A binder for this polyketide cyclase from Actinomycetes has to deal with two kinds of chemistry at one site. Part of the surface is β-strand, where aromatic and aliphatic side chains lie close to aspartates. The rest is mostly helical, mixing leucines with polar and charged groups. The problem is to cover the oily patches without leaving their polar neighbours cut off from water and short of a partner.

The target sequence is: MTDGRRLAHSGFTLTRDYPAPAEHVRIVSTYDMWLDGTHLSTSVTSYGLVPLDRGTRLVHTEHGVFLDQFWADGPNRETGSRGNLELLAAHLLT

The binder is a nanobody, which starts as: QVQLQESGGGLVQAGGSLRLSCTTSGYLPMPYIVSWFRQAPGEEREFVGAILSGGGLTDYADSVEGRFTISRDNAKNTFYLQMNSLKTEDTAVYYCARDEGRHYSFRSLTPPAVWGQGTQVTVSS

Modelled complex:
Amino acid sequence: MTDGRRLAHSGFTLTRDYPAPAEHVRIVSTYDMWLDGTHLSTSVTSYGLVPLDRGTRLVHTEHGVFLDQFWADGPNRETGSRGNLELLAAHLLT
Amino acid sequence: QVQLQESGGGLVQAGGSLRLSCTTSGYLPMPYIVSWFRQAPGEEREFVGAILSGGGLTDYADSVEGRFTISRDNAKNTFYLQMNSLKTEDTAVYYCARDEGRHYSFRSLTPPAVWGQGTQVTVSS
């Protein structure tokens, strides 16, 4: 048994309000991530867009299983997802 | 419309340091790779290094490993290429690129899907 057979779970929920209106939408999906041919993680993710009186609330929830040498990458996944929401905010303000 | 903008290029003496910036725009609901490539006059584009969008996982070409470091500014969706111990051979136009495929590879020649305009780095002896 080697450290390369390790498995870890990581999850997060992010919420961000945007000024742009949107329909009430729910998206649920799964994705695998491969890095240079090696299976890195499998994740279940959801996005909810909820109309507000002015604007939209986005709720992004994700849970992932991180494999082997990548077992500790969960916090990096959350950080990247938070950055993506900031990219969206910046795009909508321009 | 995803766009990338490099900045920070310039003239530097051999042995010196320079930091390039790559600011990304546009929304992407999946992890992505930001890569740096460079192209010297008369040469093909060469892989320099890459970072997975969340940070923490990187890869570098042998010619720059130990001298160049890629990092991310969590607050600004900006990625950096820190170049230390510069050599005249590092003179090139440096490009950042974003790979948006479902299978990620640091060194792929086909994606990235989006390229910046490039920034010139000149290392004088």

Residues are numbered sequentially along each chain, without an antibody numbering scheme. Every structure and outcome here comes from computational prediction, and none has been measured at the bench. Each variant is built on and compared with the best design so far, called the working design. At first that is the starting nanobody, which cannot be placed on the target with any confidence.

The first variant, G54Y/L57V in CDR2, leaves predicted binding about the same. Adding an aromatic ring and shortening a leucine still gives no reliable binding position, so there are no contacts to interpret. Neither mutation is kept.

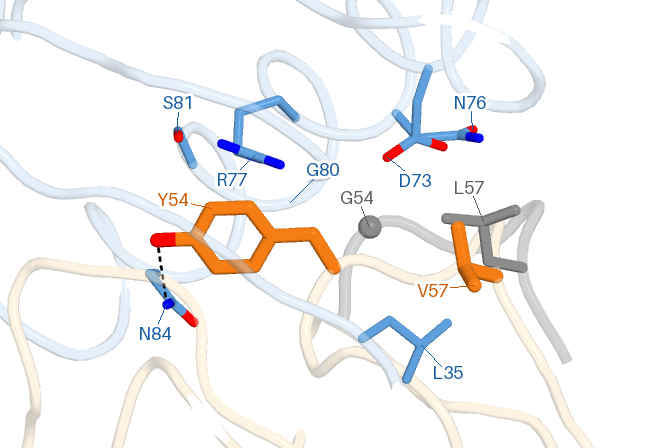
G54Y/L57V near target L35, D73, N76, R77 and G80, with old side chains in gray, new ones in orange and target residues in blue. Only one of the repeated predictions is pictured each time, with dashes for its possible hydrogen bonds; the description keeps to bonds found in a majority of the models.

P31I, in CDR1, is a poorer predicted binder. Proline restricts the backbone, and isoleucine may leave the loop less organized, but that is only a guess when neither version docks convincingly. The proline stays.

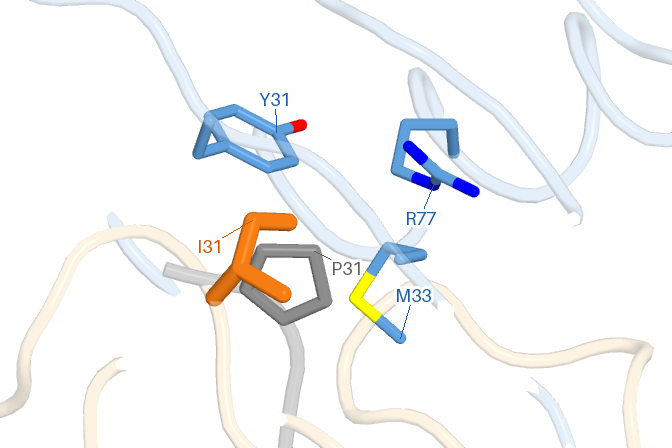
P31I with target Y31, M33 and R77.

With P29F/Y104V, the modelled interface improves greatly, and the nanobody takes up a well-defined position. In CDR1, the new F29 rests against target Y47 and L88, hydrophobic partners that suit a phenyl ring. In CDR3, V104 touches target L35 and forms main-chain hydrogen bonds with the backbone of target W34 and D36, a strand-like arrangement that valine generally favors. The share owed to each mutation is unknown, and both enter the working design.

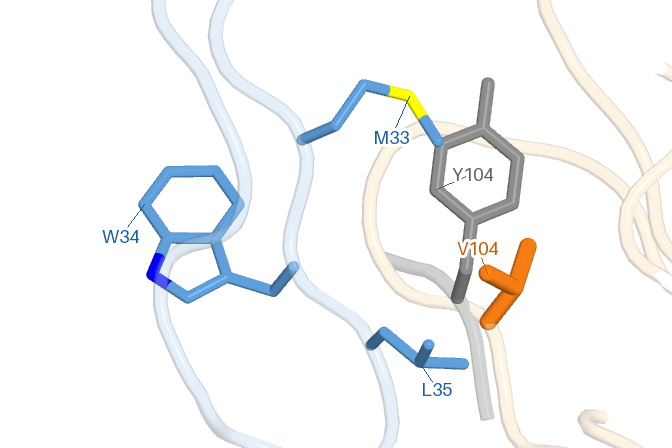
Y104V beside target M33, W34 and L35.

S53T is expected to reduce affinity sharply. This CDR2 serine only grazes target G80, and threonine adds just a glancing contact with target N76. The losses appear in CDR1, where F29 leaves target L88 and the backbone of M30 gives up its hydrogen bond to target N84. The extra methyl group may disturb how the neighbouring loops sit against the helix.

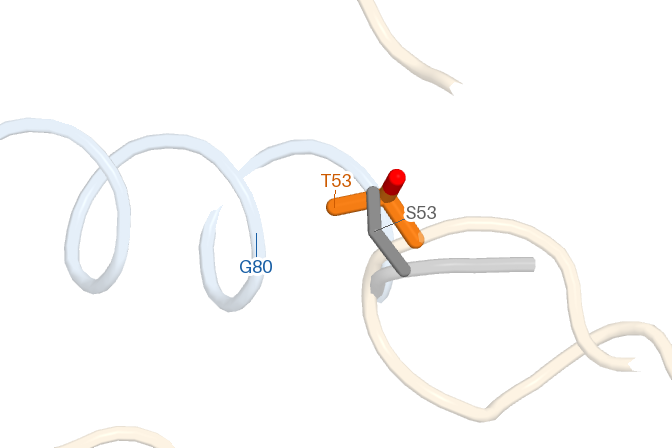
S53T next to target G80.

For Y27W/G54Q, the predicted effect is strongly negative. The ring at binder position 27 moves from target L88 and H91 to N84, L87 and L88. Where glycine only skims the helix, Q54 lies against target G80 and hydrogen bonds with target S81 and the R77 backbone. Framework R72 also gains a bond to target N84. However, binder M30 loses its own bond to N84, and binder F29 and R102 stop packing against target L88 and W34, respectively. New contacts seem to come at the expense of existing ones, though either mutation could be responsible.

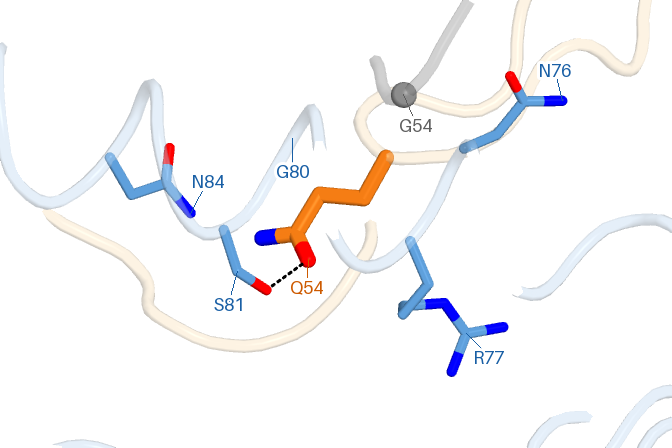
G54Q among target N76, R77, G80, S81 and N84.

I33N makes a far poorer predicted binder. The CDR1 isoleucine has only a marginal contact with target L35, yet with asparagine the nanobody no longer docks reliably. A hydrophobic side chain here probably supports the binder's own loops, a job for which a polar amide is ill suited.

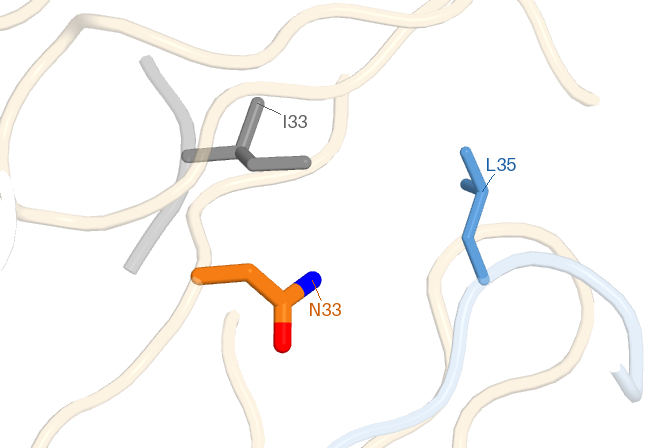
I33N with target L35.

The modelled interface deteriorates badly with G56D/R102K. Binder G56 hardly meets target N76, whereas D56 presses against N76, R77 and G80 and forms a salt bridge with that arginine. In CDR3, R102 packs against target Y31 and W34 and bonds to the W34 backbone, while K102 bonds to the backbone of target D32 instead. The whole nanobody shifts. Its Y27 and F29 find new contacts, but its M30 loses the bond to target N84 and its P31 leaves target M33 and R77. The salt bridge apparently cannot pay for the rearrangement.

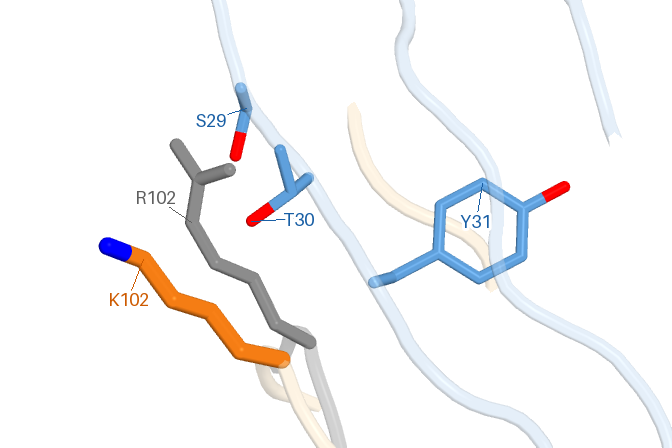
R102K near target S29, T30 and Y31, with the old binder laid onto the new pose.

G26P has a large negative predicted effect. The glycine sits at the rim of the interface, just brushing target L87 and H91, and proline makes no lasting contact. Along CDR1, Y27 loses target H91, F29 loses target L88, and M30 loses its bond to target N84. The loop may need a backbone shape at position 26 that glycine adopts most easily.

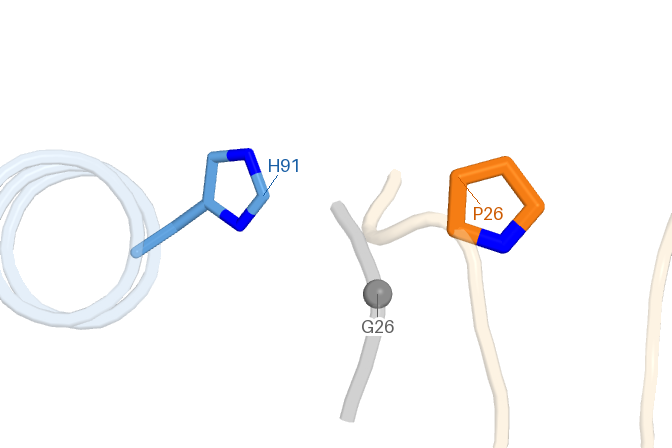
G26P and target H91.

L28T is expected to enhance affinity. The CDR1 leucine makes only faint contact with target N84 and L87, whereas T28 hydrogen bonds to N84 through its backbone. A smaller, polar residue plausibly lets the main chain approach that amide. Elsewhere, binder L52 gains contact with target M33, while binder F29 and R102 lose their packing against target L88 and W34, so those contacts appear dispensable. T28 joins the working design.

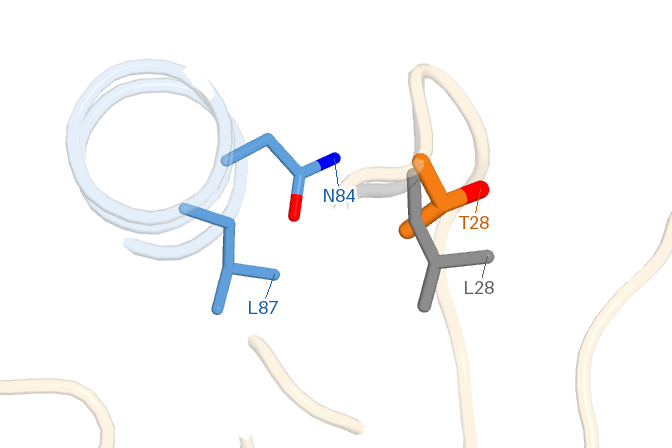
L28T beside target N84 and L87.

G55P gives a much poorer predicted binder. The backbone of this CDR2 glycine hydrogen bonds to target N76, and proline retains only a light touch there. Framework R72 also leaves target T79, although binder R102 regains its packing against target W34. Proline lacks an amide hydrogen and allows few backbone angles, either of which could upset this turn.

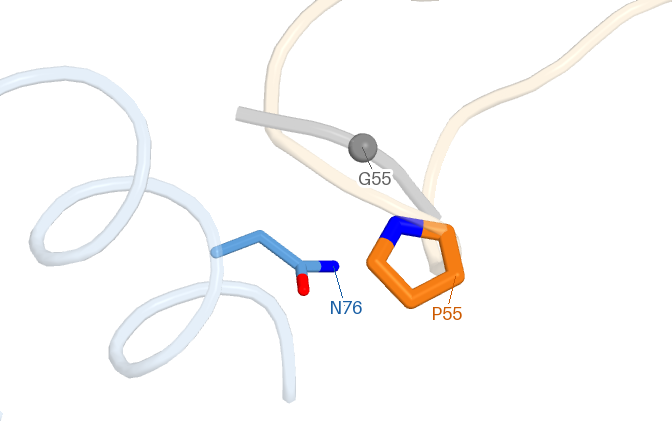
G55P next to target N76.

H103L/V104F is predicted to reduce affinity substantially. Binder position 103 still lies against target W34, and position 104 keeps its backbone bonds. The phenyl ring, however, settles on target M33 instead of L35, and binder P31 loses target R77. The bulkier side chain may fit this strand less well than valine, but the loss of histidine could also contribute.

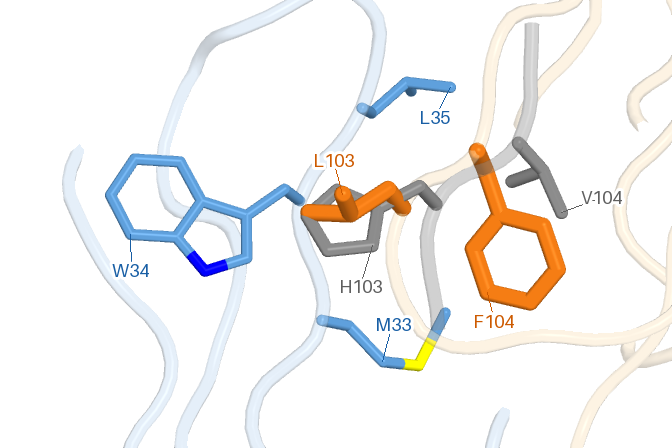
H103L/V104F along target M33, W34 and L35.

With Y32N/G55N, the modelled interface deteriorates severely. In the working design, binder Y32 covers target L87 and binder G55 bonds to target N76, whereas the variant has no dependable binding position. Removing an aromatic surface and replacing a flexible glycine are both plausible causes, and this pair does not separate them.

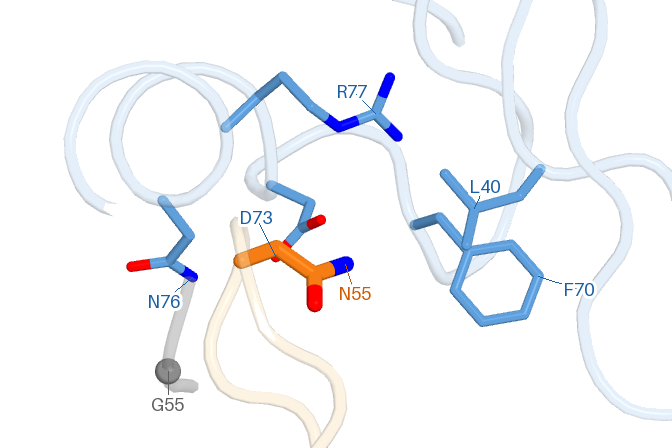
G55N near target L40, F70, D73, N76 and R77, with the variant laid onto the earlier design's pose.

I33L/D99Q is a better predicted binder. Neither L33 in CDR1 nor Q99 in CDR3 holds a steady contact with the target, and the old residues offer only the isoleucine's slight brush with target L35. Binder P31 gains target Y31, while binder L52 loses target M33. These contacts explain little. Keeping position 33 hydrophobic while removing a charge at 99 may help the loops settle against each other. Both mutations are carried forward.

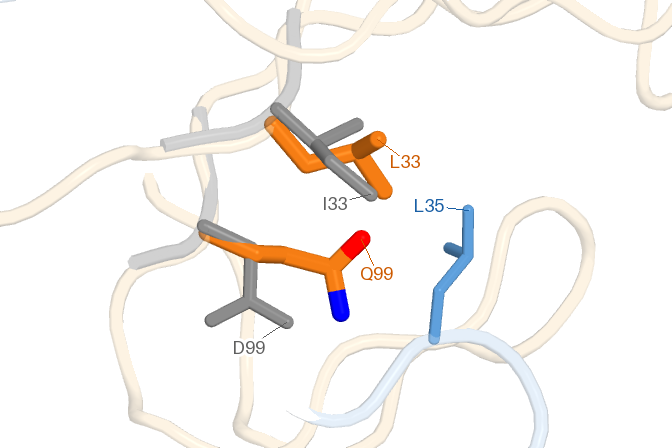
I33L/D99Q with target L35.

The predicted effect of G26Y is negative. Despite its size, tyrosine reaches target L87 no better than glycine does, so the contacts offer no explanation. Together with G26P, the result suggests that glycine's backbone freedom is what counts here.

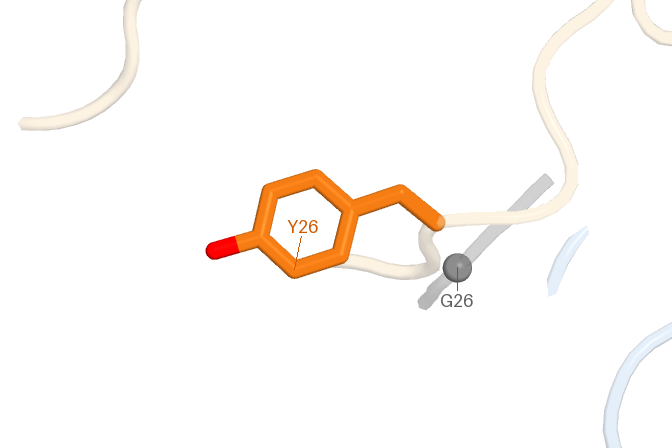
G26Y, with no target residue close enough to be drawn.

Y27F/V104F is expected to reduce affinity. Binder F27 keeps the tyrosine's contacts with target L87, L88 and H91 and adds N84, to which the backbone of binder F29 now bonds. F104 again trades target L35 for M33, and binder P31 loses target Y31. Both variants containing V104F fare worse, which casts suspicion on that mutation, although neither tests it alone.

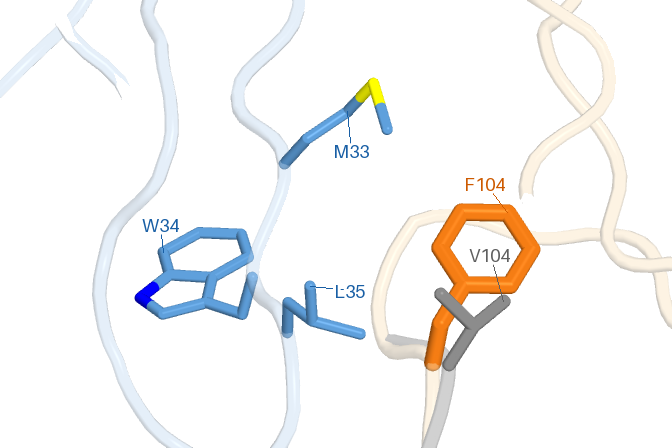
V104F beside target M33, W34 and L35.

M30G/R102P has an essentially neutral predicted effect. Both binder positions stop packing against target Y31, and the arginine's salt bridge and hydrogen bond with target D32 disappear. What survives are the backbone bonds, from G30 to target N84 and from P102 to target W34. Unless the two mutations offset each other, the main chain seems to matter more than the side chains at these positions. The working design is unchanged.

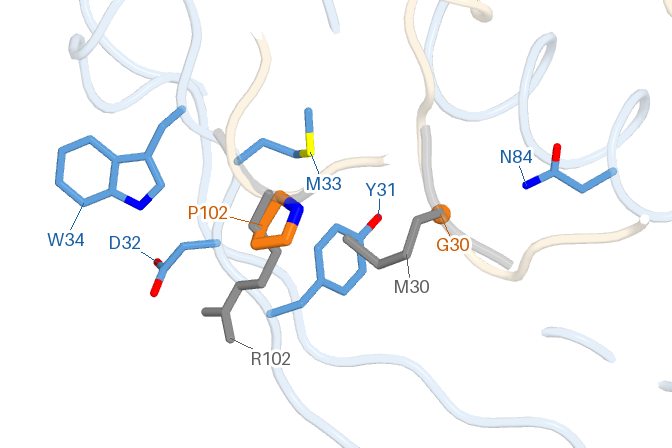
M30G/R102P with target Y31, D32, M33, W34 and N84.

M30I is a poorer predicted binder. Isoleucine preserves both the packing against target Y31 and the backbone bond to target N84, and the visible loss is between framework R72 and target T79. Since glycine is tolerated here alongside R102P, missing methionine is an unlikely cause. Branching close to the backbone may instead nudge the loop out of place.

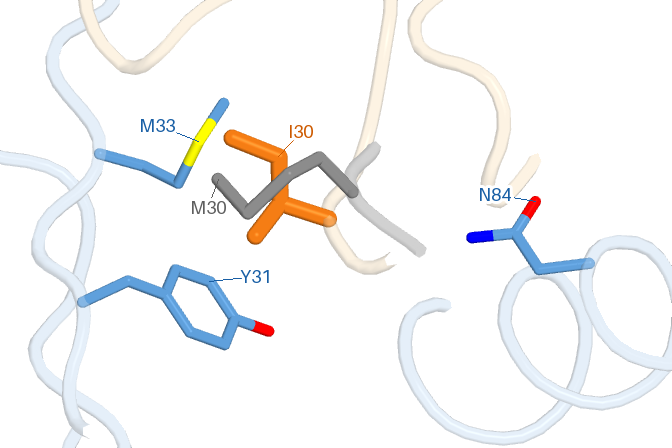
M30I near target Y31, M33 and N84.

R102K alone leaves expected affinity roughly where it is. Lysine drops the contacts with target Y31 and D32, but keeps the backbone bond to target W34 and packs against that residue. Binder Y27 meanwhile exchanges target H91 for N84. The salt bridge again looks optional, but with no gain the working design keeps arginine.

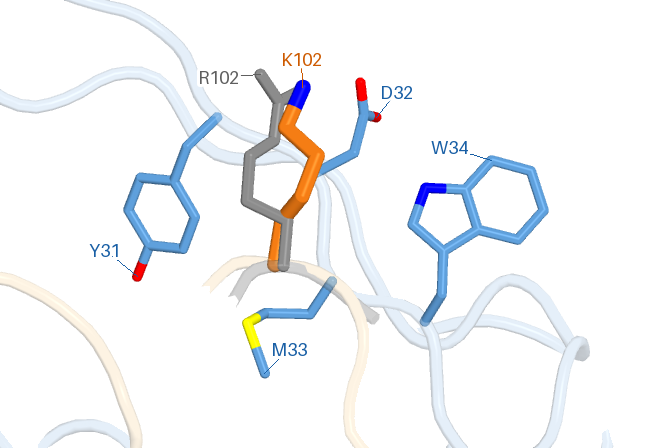
R102K with target Y31, D32, M33 and W34.

For G56K/R102K, the modelled interface deteriorates markedly. Binder G56 only skims target D73 and N76, whereas K56 leans on N76, and K102 retains its backbone bond to target W34. Binder L52 gains target M33, and framework R72 loses target T79. Because R102K alone is neutral on this same design, G56K is the likely cause. The earlier variant with aspartate at 56 also suffers, suggesting that the trouble is replacing glycine, whatever the charge.

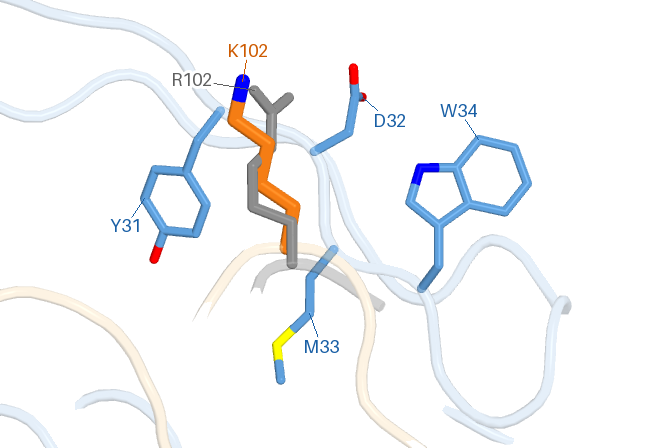
R102K, from the G56K/R102K variant, beside target Y31, D32, M33 and W34.

The best design of the series carries L28T/P29F/I33L/D99Q/Y104V. It is a far better predicted binder than the start and has a confidently modelled interface.

Its sequence is: QVQLQESGGGLVQAGGSLRLSCTTSGYTFMPYLVSWFRQAPGEEREFVGAILSGGGLTDYADSVEGRFTISRDNAKNTFYLQMNSLKTEDTAVYYCARQEGRHVSFRSLTPPAVWGQGTQVTVSS

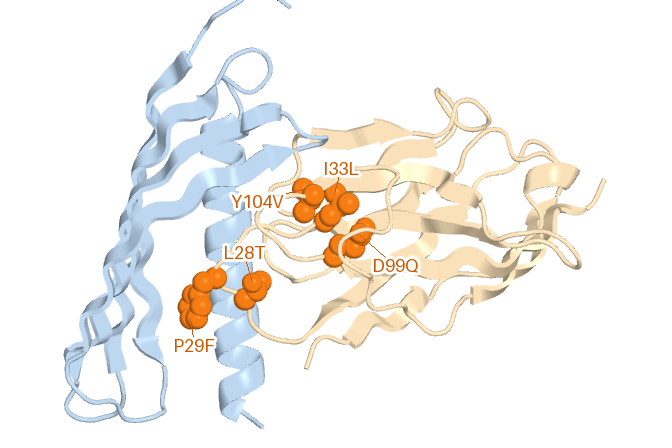
The whole final complex, with the target in pale blue, the binder in pale orange and side chains that differ from the start as orange spheres.

The predictions favor a binder that combines hydrophobic packing with well-placed backbone hydrogen bonds. In CDR1, that means aromatic rings: Y27 against target L87, L88 and H91, F29 against target Y47, and Y32 against target L87. Binder P31 fits against target Y31, M33 and R77, while the backbone at binder positions 28 and 30 satisfies target N84. Threonine is preferred to leucine at 28, and methionine to isoleucine at 30.

CDR3 runs along the target strand, with binder positions 102, 104 and 106 making backbone bonds to target W34 or D36. Binder H103 covers target W34, and a compact valine at 104 joins binder F106 against target L35. Position 102 appears tolerant as long as its bond to target W34 holds. Binder L57 adds packing against target L35, F70 and D73, and framework residues rest on target T79 and L87. Behind the interface, the favored pairing is a hydrophobic leucine at 33 with a neutral glutamine at 99.

The predictions argue against replacing the binder's glycines at 26, 55 and 56, putting threonine at 53 or polar asparagine at 33, and probably against a large ring at 104. They also give no reason to chase an extra contact or salt bridge if it displaces the binder's backbone from target N84 and W34.